A binder aimed at the active site of bacterial glutaredoxin faces a mixed surface, where cysteines and greasy side chains lie beside arginines and acidic residues. It has to cover the nonpolar parts without stripping water from polar groups that then find no partner.

The target sequence: MKKFTIYTTNVCPYCVRAKALFDRKGFAYDELNAEDAKIREEMLAKSGGMRTVPQIFLGHIHIGGCDELYALEKDGKLDGMVEG

The starting binder, a nanobody (VHH): EVQLVESGGGLVQPGGSLRLSCAASGRIDSSYFVAWYRQAPGKGRELVAGIVLKVPTAYADSVKGRFTISRDNAKNTLYLQMNSLRPEDTAVYYCVATRLGIYYAVILLEEDFDYWGQGTLVTVSS

A model of the two together, with the target as the first chain:
Amino acid sequence: MKKFTIYTTNVCPYCVRAKALFDRKGFAYDELNAEDAKIREEMLAKSGGMRTVPQIFLGHIHIGGCDELYALEKDGKLDGMVEG
Amino acid sequence: EVQLVESGGGLVQPGGSLRLSCAASGRIDSSYFVAWYRQAPGKGRELVAGIVLKVPTAYADSVKGRFTISRDNAKNTLYLQMNSLRPEDTAVYYCVATRLGIYYAVILLEEDFDYWGQGTLVTVSS
């Protein structure tokens, strides 16, 4: 199964919501805190300049933020992406 | 224009409780991210808790389980309930706000908050 990477900050309601989906679905993820300037620069580079959190990746695929993640789950696509 | 005024700070013993209030004098609707910062003596500012309508509240690890953020839209007031207070909670507490829109979230650094209160001092000391 593929593993997510989520970029967060210490106090981020939308990050809490995204991680709740991962926990409910049993998906593995690494959390990187973008309050660290080096991690923030990495997030910006990988996301093509997006400055918002959360930023969510599955392997090399840029999922987007919390709304994009939940849209994939609503459409029933997320389990297949994790397994593929 | 929005003005934020904090109240409820004071001296309290370890293990005690305080409730901070933040009254807004302008329109703060459900599209605002509202939060509490704190600054301990000799330290930088730390975002402690934040709330956006219809999304779970978020907390710094250092206060999780002890602090509760809430807002009363009818009274245009933000609250921070602080329980089980510790000496390391001693700080000036600031009420802050910025407009985020429906989905839009910025990496929230100090400079991203448009409105700041003047602060209220909380001292936790035996």

Both the structures and the binding outcomes here are computed from models of the complex, with nothing measured. Residues are numbered sequentially along each chain, not by an antibody scheme. Each design edits the template, the best binder so far, and is compared with it.

## Design 1: T57L

T57, in the binder's CDR2 loop, only grazes the target's V16. With leucine in its place, predicted binding is reduced. The model cannot place this variant reliably, so there are no new contacts to explain the loss. Threonine stays.

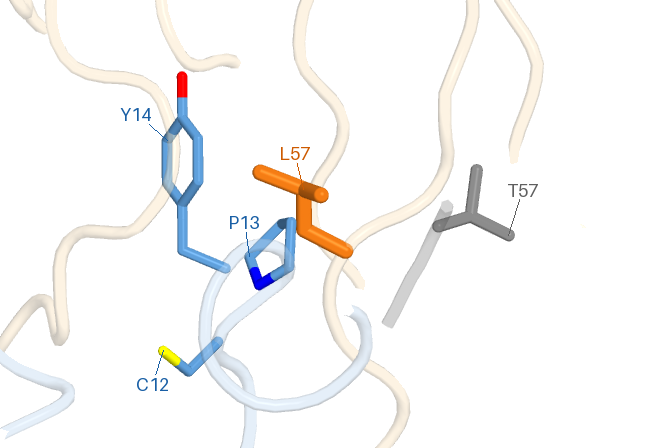
T57L overlaid on the template's pose, with the old side chain gray, the new one orange and target residues C12, P13 and Y14 blue. The close-ups each come from a single predicted structure, whose polar contacts are dashed; a bond that most other predictions lack is treated as absent in the text.

## Design 2: A58I

A58I enlarges a CDR2 alanine that rests against the target's V11, C12 and P13. The design ranks lower. Its pose is also uncertain, but a branched side chain may simply not fit where a methyl group does.

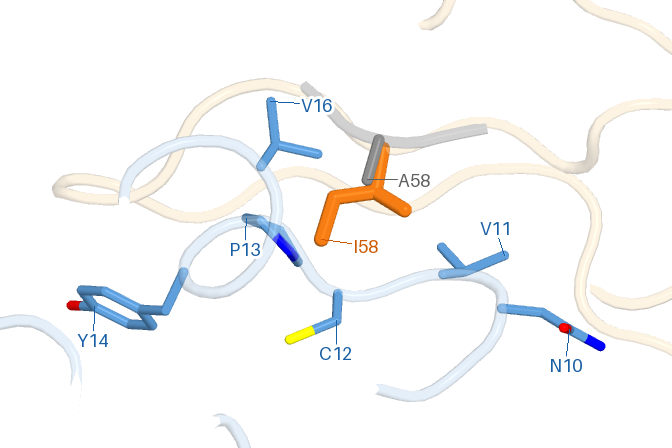
A58I overlaid on the template's pose, near target residues V11, C12 and P13.

## Design 3: Y104G

In CDR3, Y104G removes an aromatic side chain that leans on the target's T52. Predicted binding is improved, and this becomes the template.

The backbone of G104 hydrogen bonds to the target's C66 backbone and to D67. Nearby, binder V106 gains a backbone hydrogen bond with target V53 and contact with Y14. Binder L108 meets target R40, while binder I107 loses its packing against R40 and R51. Glycine's small size and flexibility probably let the loop settle with its backbone against the target.

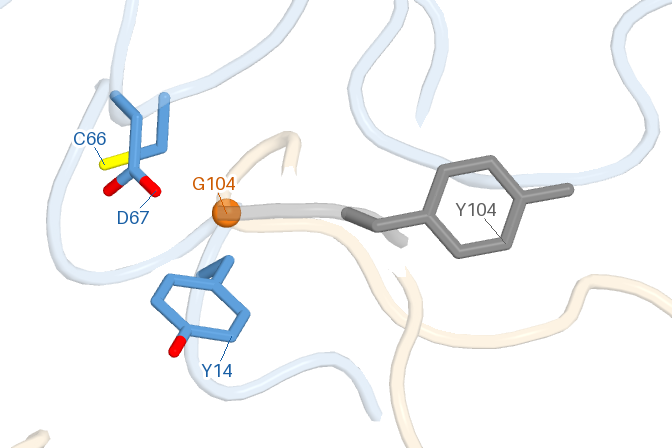
Y104G with target residues Y14, C66 and D67, the old binder overlaid on the new pose.

## Design 4: G104A

G104A adds a methyl group to the glycine that bonds to target C66 and D67. The edit is computed to be unfavorable. A104 holds no lasting contact, binder V106 shifts from target Y14 to P13, and binder L108 picks up target T9. Since both alanine and tyrosine trail glycine, even a small side chain seems to obstruct this backbone arrangement.

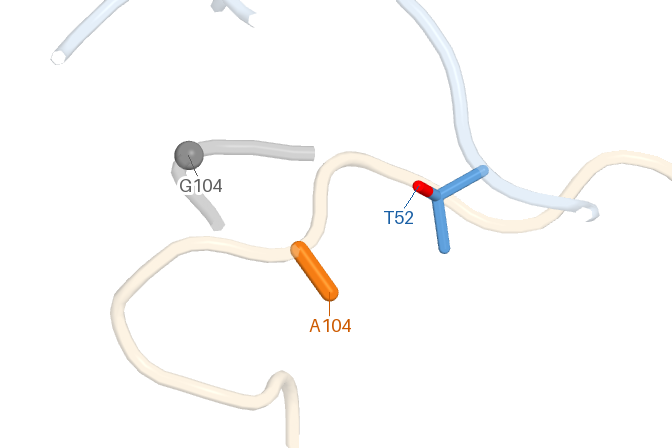
G104A with target residue T52, the old binder overlaid on the new pose.

## Design 5: G50V

G50 in CDR2 lies just within reach of the target's V11 and P13. Changing it to valine reduces predicted binding. V50 does press against both residues, but binder F33 loses target P13 and binder L108 loses target R40. The added bulk may prop the two surfaces apart.

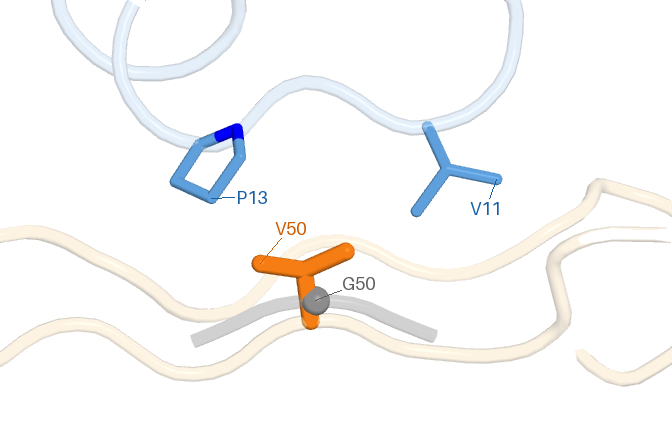
G50V beside target residues V11 and P13.

## Design 6: L108Q

L108Q puts a polar amide in place of a CDR3 leucine that contacts target R40, R51 and V53 and shares a backbone hydrogen bond with R51. Predicted binding is essentially unchanged, so the template stands. Q108 hydrogen bonds to target T9, while binder G104 loses its bond to target D67. The gains and losses may roughly cancel.

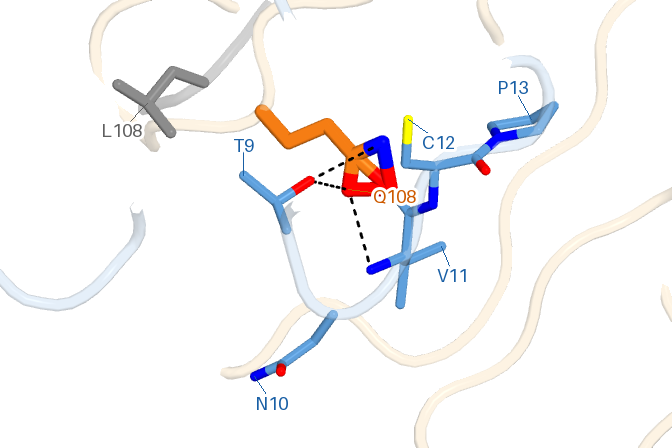
L108Q with target residues T9 through P13, the old binder overlaid on the new pose.

## Design 7: P56G

P56G replaces a rigid CDR2 proline that, in this template, only brushes target P13, V16 and R17. The design ranks higher, and the edit is carried forward. G56 retains just a light touch on P13, so contacts do not explain the gain. Perhaps a freer backbone relieves strain in the loop.

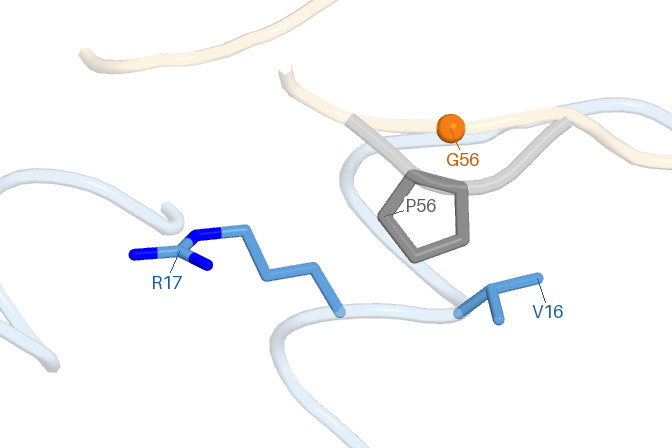
P56G near target residues V16 and R17.

## Design 8: Y103P

The CDR3 tyrosine Y103 lies against the target's E68. With proline there, the design ranks about level with the template and is not kept. P103 only skims target D67 and E68, which suggests that the aromatic ring contributes little.

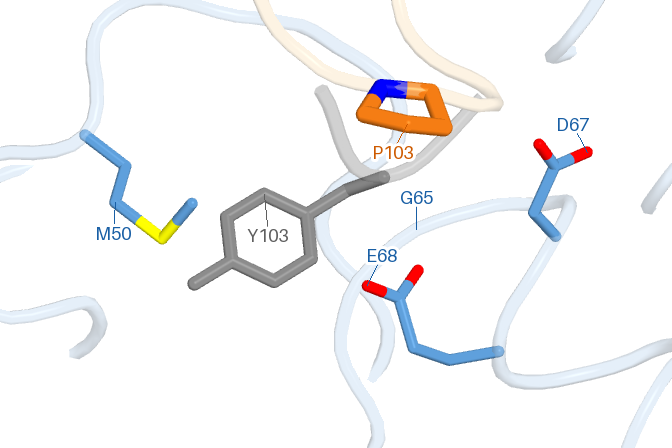
Y103P among target residues M50, G65, D67 and E68.

## Design 9: V106Y

V106Y enlarges a CDR3 valine that touches target C12 and Y14 and pairs with the backbone of V53. The edit is computed to be neutral, and valine stays.

Y106 lies against target R51 and T52 instead, and binder I107 gains target R40 and V53. Meanwhile binder G104, L108 and L109 lose their links to target C66, V53 and R40, respectively. The loop appears to trade one set of contacts for another of similar worth.

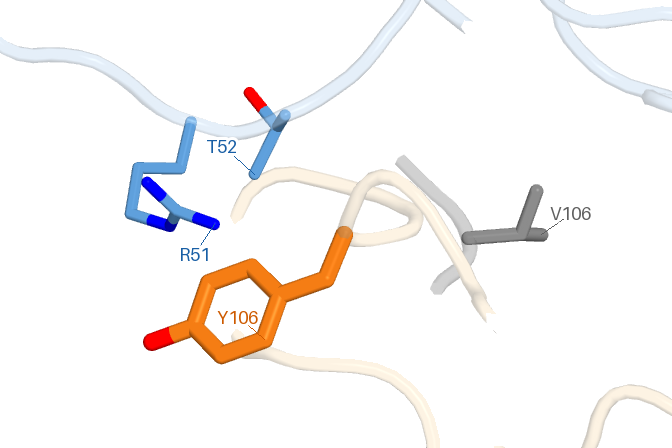
V106Y with target residues R51 and T52, the old binder overlaid on the new pose.

## Design 10: L108F

L108F brings an aromatic ring to the CDR3 position where leucine meets target R40, R51 and V53. Predicted binding improves, giving a new template. F108 nestles among target T9, A34, R40, M43, T52 and V53. The broad ring probably fills this recess more fully than leucine or glutamine can, burying more nonpolar surface.

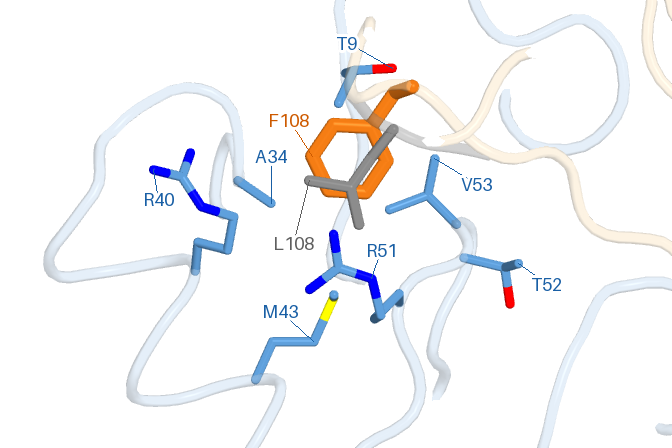
L108F with target residues T9, A34, R40, M43, R51, T52 and V53.

## Design 11: Y103K

In the current template, Y103 touches target E68 and forms backbone hydrogen bonds with C66 and D67. Swapping in a positively charged lysine leaves predicted binding about the same, and tyrosine is retained. K103 rests on E68 without a salt bridge in the model. Placing opposite charges near each other does not guarantee a gain.

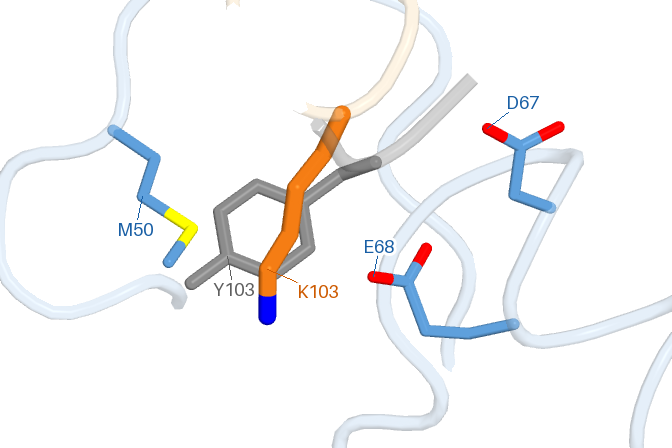
Y103K near target residues M50, D67 and E68.

## Design 12: I107P

I107P introduces proline at a CDR3 position that makes only glancing contact with target R51 and T52. The edit is computed to be favorable and joins the template. P107 touches the same residues just as lightly, so the contacts offer no explanation. Proline restricts its backbone, and may hold the stretch between binder V106 and F108 closer to its bound shape.

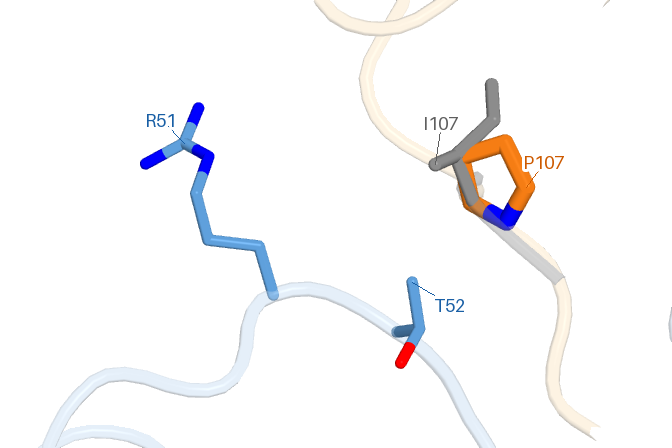
I107P beside target residues R51 and T52.

## Design 13: Y59I

Y59I exchanges a CDR2 tyrosine at the fringe of target N10 and V11 for isoleucine. Predicted binding is effectively unchanged, and the edit is left behind. I59 is equally peripheral, so neither side chain seems to carry much of the interface.

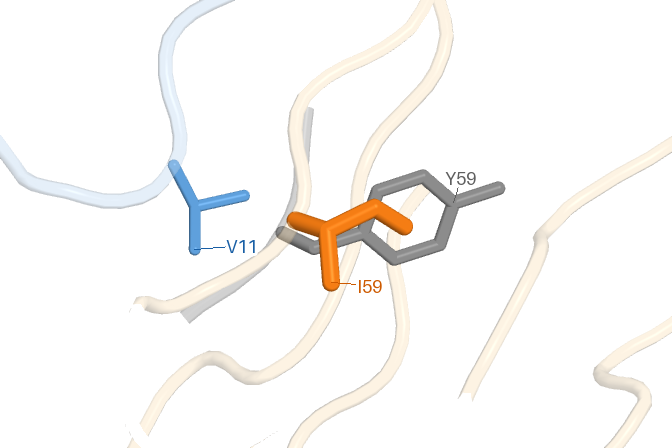
Y59I near target residue V11.

## Design 14: D112I

D112 in CDR3 forms a salt bridge with the target's R51, and D112I makes the position nonpolar. Predicted binding is sharply reduced. I112 still touches R51, as binder F108 now does, but F108 loses target A34 and binder L109 loses target R40. The likely cost is covering an arginine while removing a charged partner, which greasy contact cannot replace.

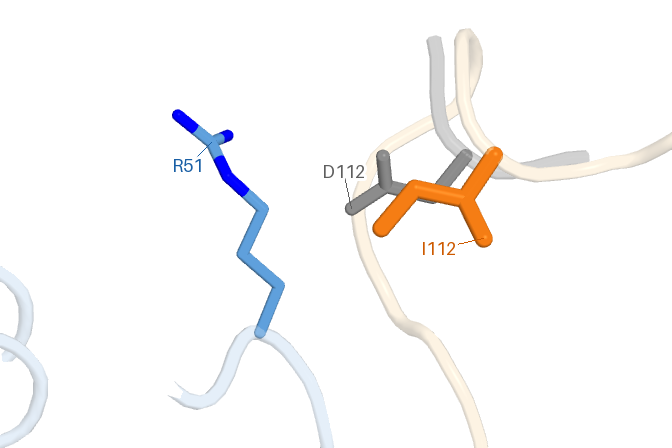
D112I beside target residue R51.

## Design 15: Y103A

Y103A trims the tyrosine, which now contacts target M50 and E68 and keeps its backbone bonds to C66 and D67. The design ties roughly with the template, which stays. A103 has only faint contact with target D67 and E68. With proline, lysine and alanine all tolerated, this position seems less important than its contacts imply.

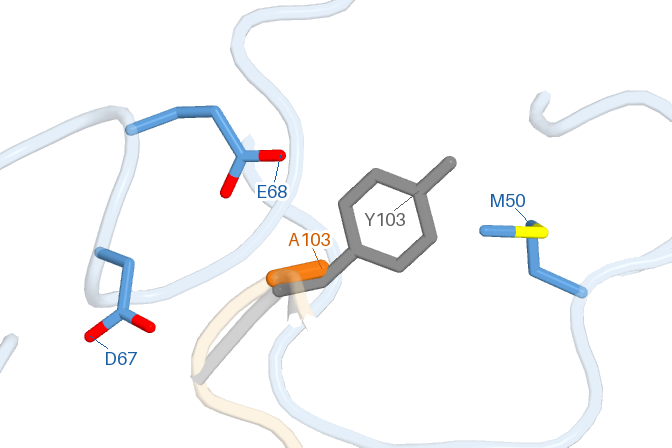
Y103A near target residues M50, D67 and E68.

## Design 16: G50A

G50A makes the smallest possible addition to the CDR2 glycine that grazes target V11 and P13. This design ranks lower. A50 contacts P13, but binder V106 loses target C12. As with valine, a local gain comes with a loss elsewhere, suggesting that the surfaces fit best with no side chain here.

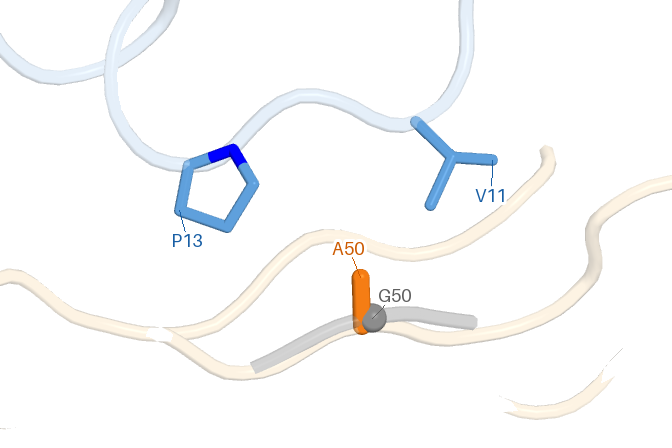
G50A beside target residues V11 and P13.

## What this target wants

The best overall is design 12, which carries P56G+Y104G+I107P+L108F. It ranks far higher than the start, and its interface is predicted with confidence.

Its sequence: EVQLVESGGGLVQPGGSLRLSCAASGRIDSSYFVAWYRQAPGKGRELVAGIVLKVGTAYADSVKGRFTISRDNAKNTLYLQMNSLRPEDTAVYYCVATRLGIYGAVPFLEEDFDYWGQGTLVTVSS

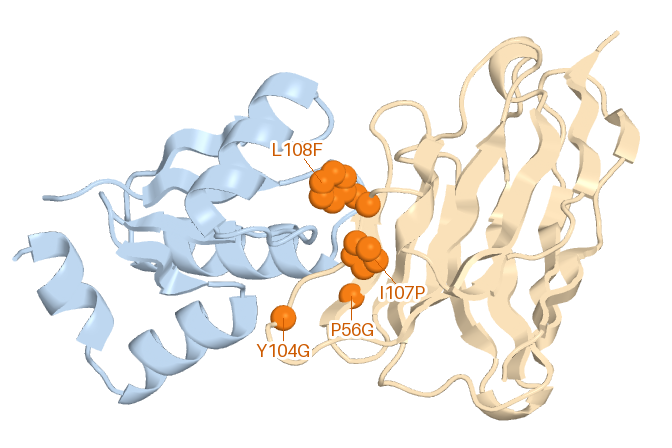
The final complex, with the target pale blue, the binder pale orange and side chains that differ from the start as orange spheres.

The predictions favor a CDR3 that lays its backbone against the target. Glycine at binder position 104 bonds to target C66 and D67, while binder V106 pairs with target V53. They also favor proline at 107, an aromatic ring at 108 for the recess around target A34 and M43, and an acidic side chain at 112, which joins binder E111 in salt bridges to target R51.

The target's stretch from V11 to Y14 is covered by the binder's nonpolar F33, L47, V52, V55 and A58. Here the models prefer glycine at binder positions 50 and 56, and they keep threonine at 57 and alanine at 58. Positions 59 and 103 tolerate the substitutions tried, as does 106. The changes to avoid, by these predictions, are added bulk at 50, 57, 58 or 104 and, above all, loss of the negative charge at 112.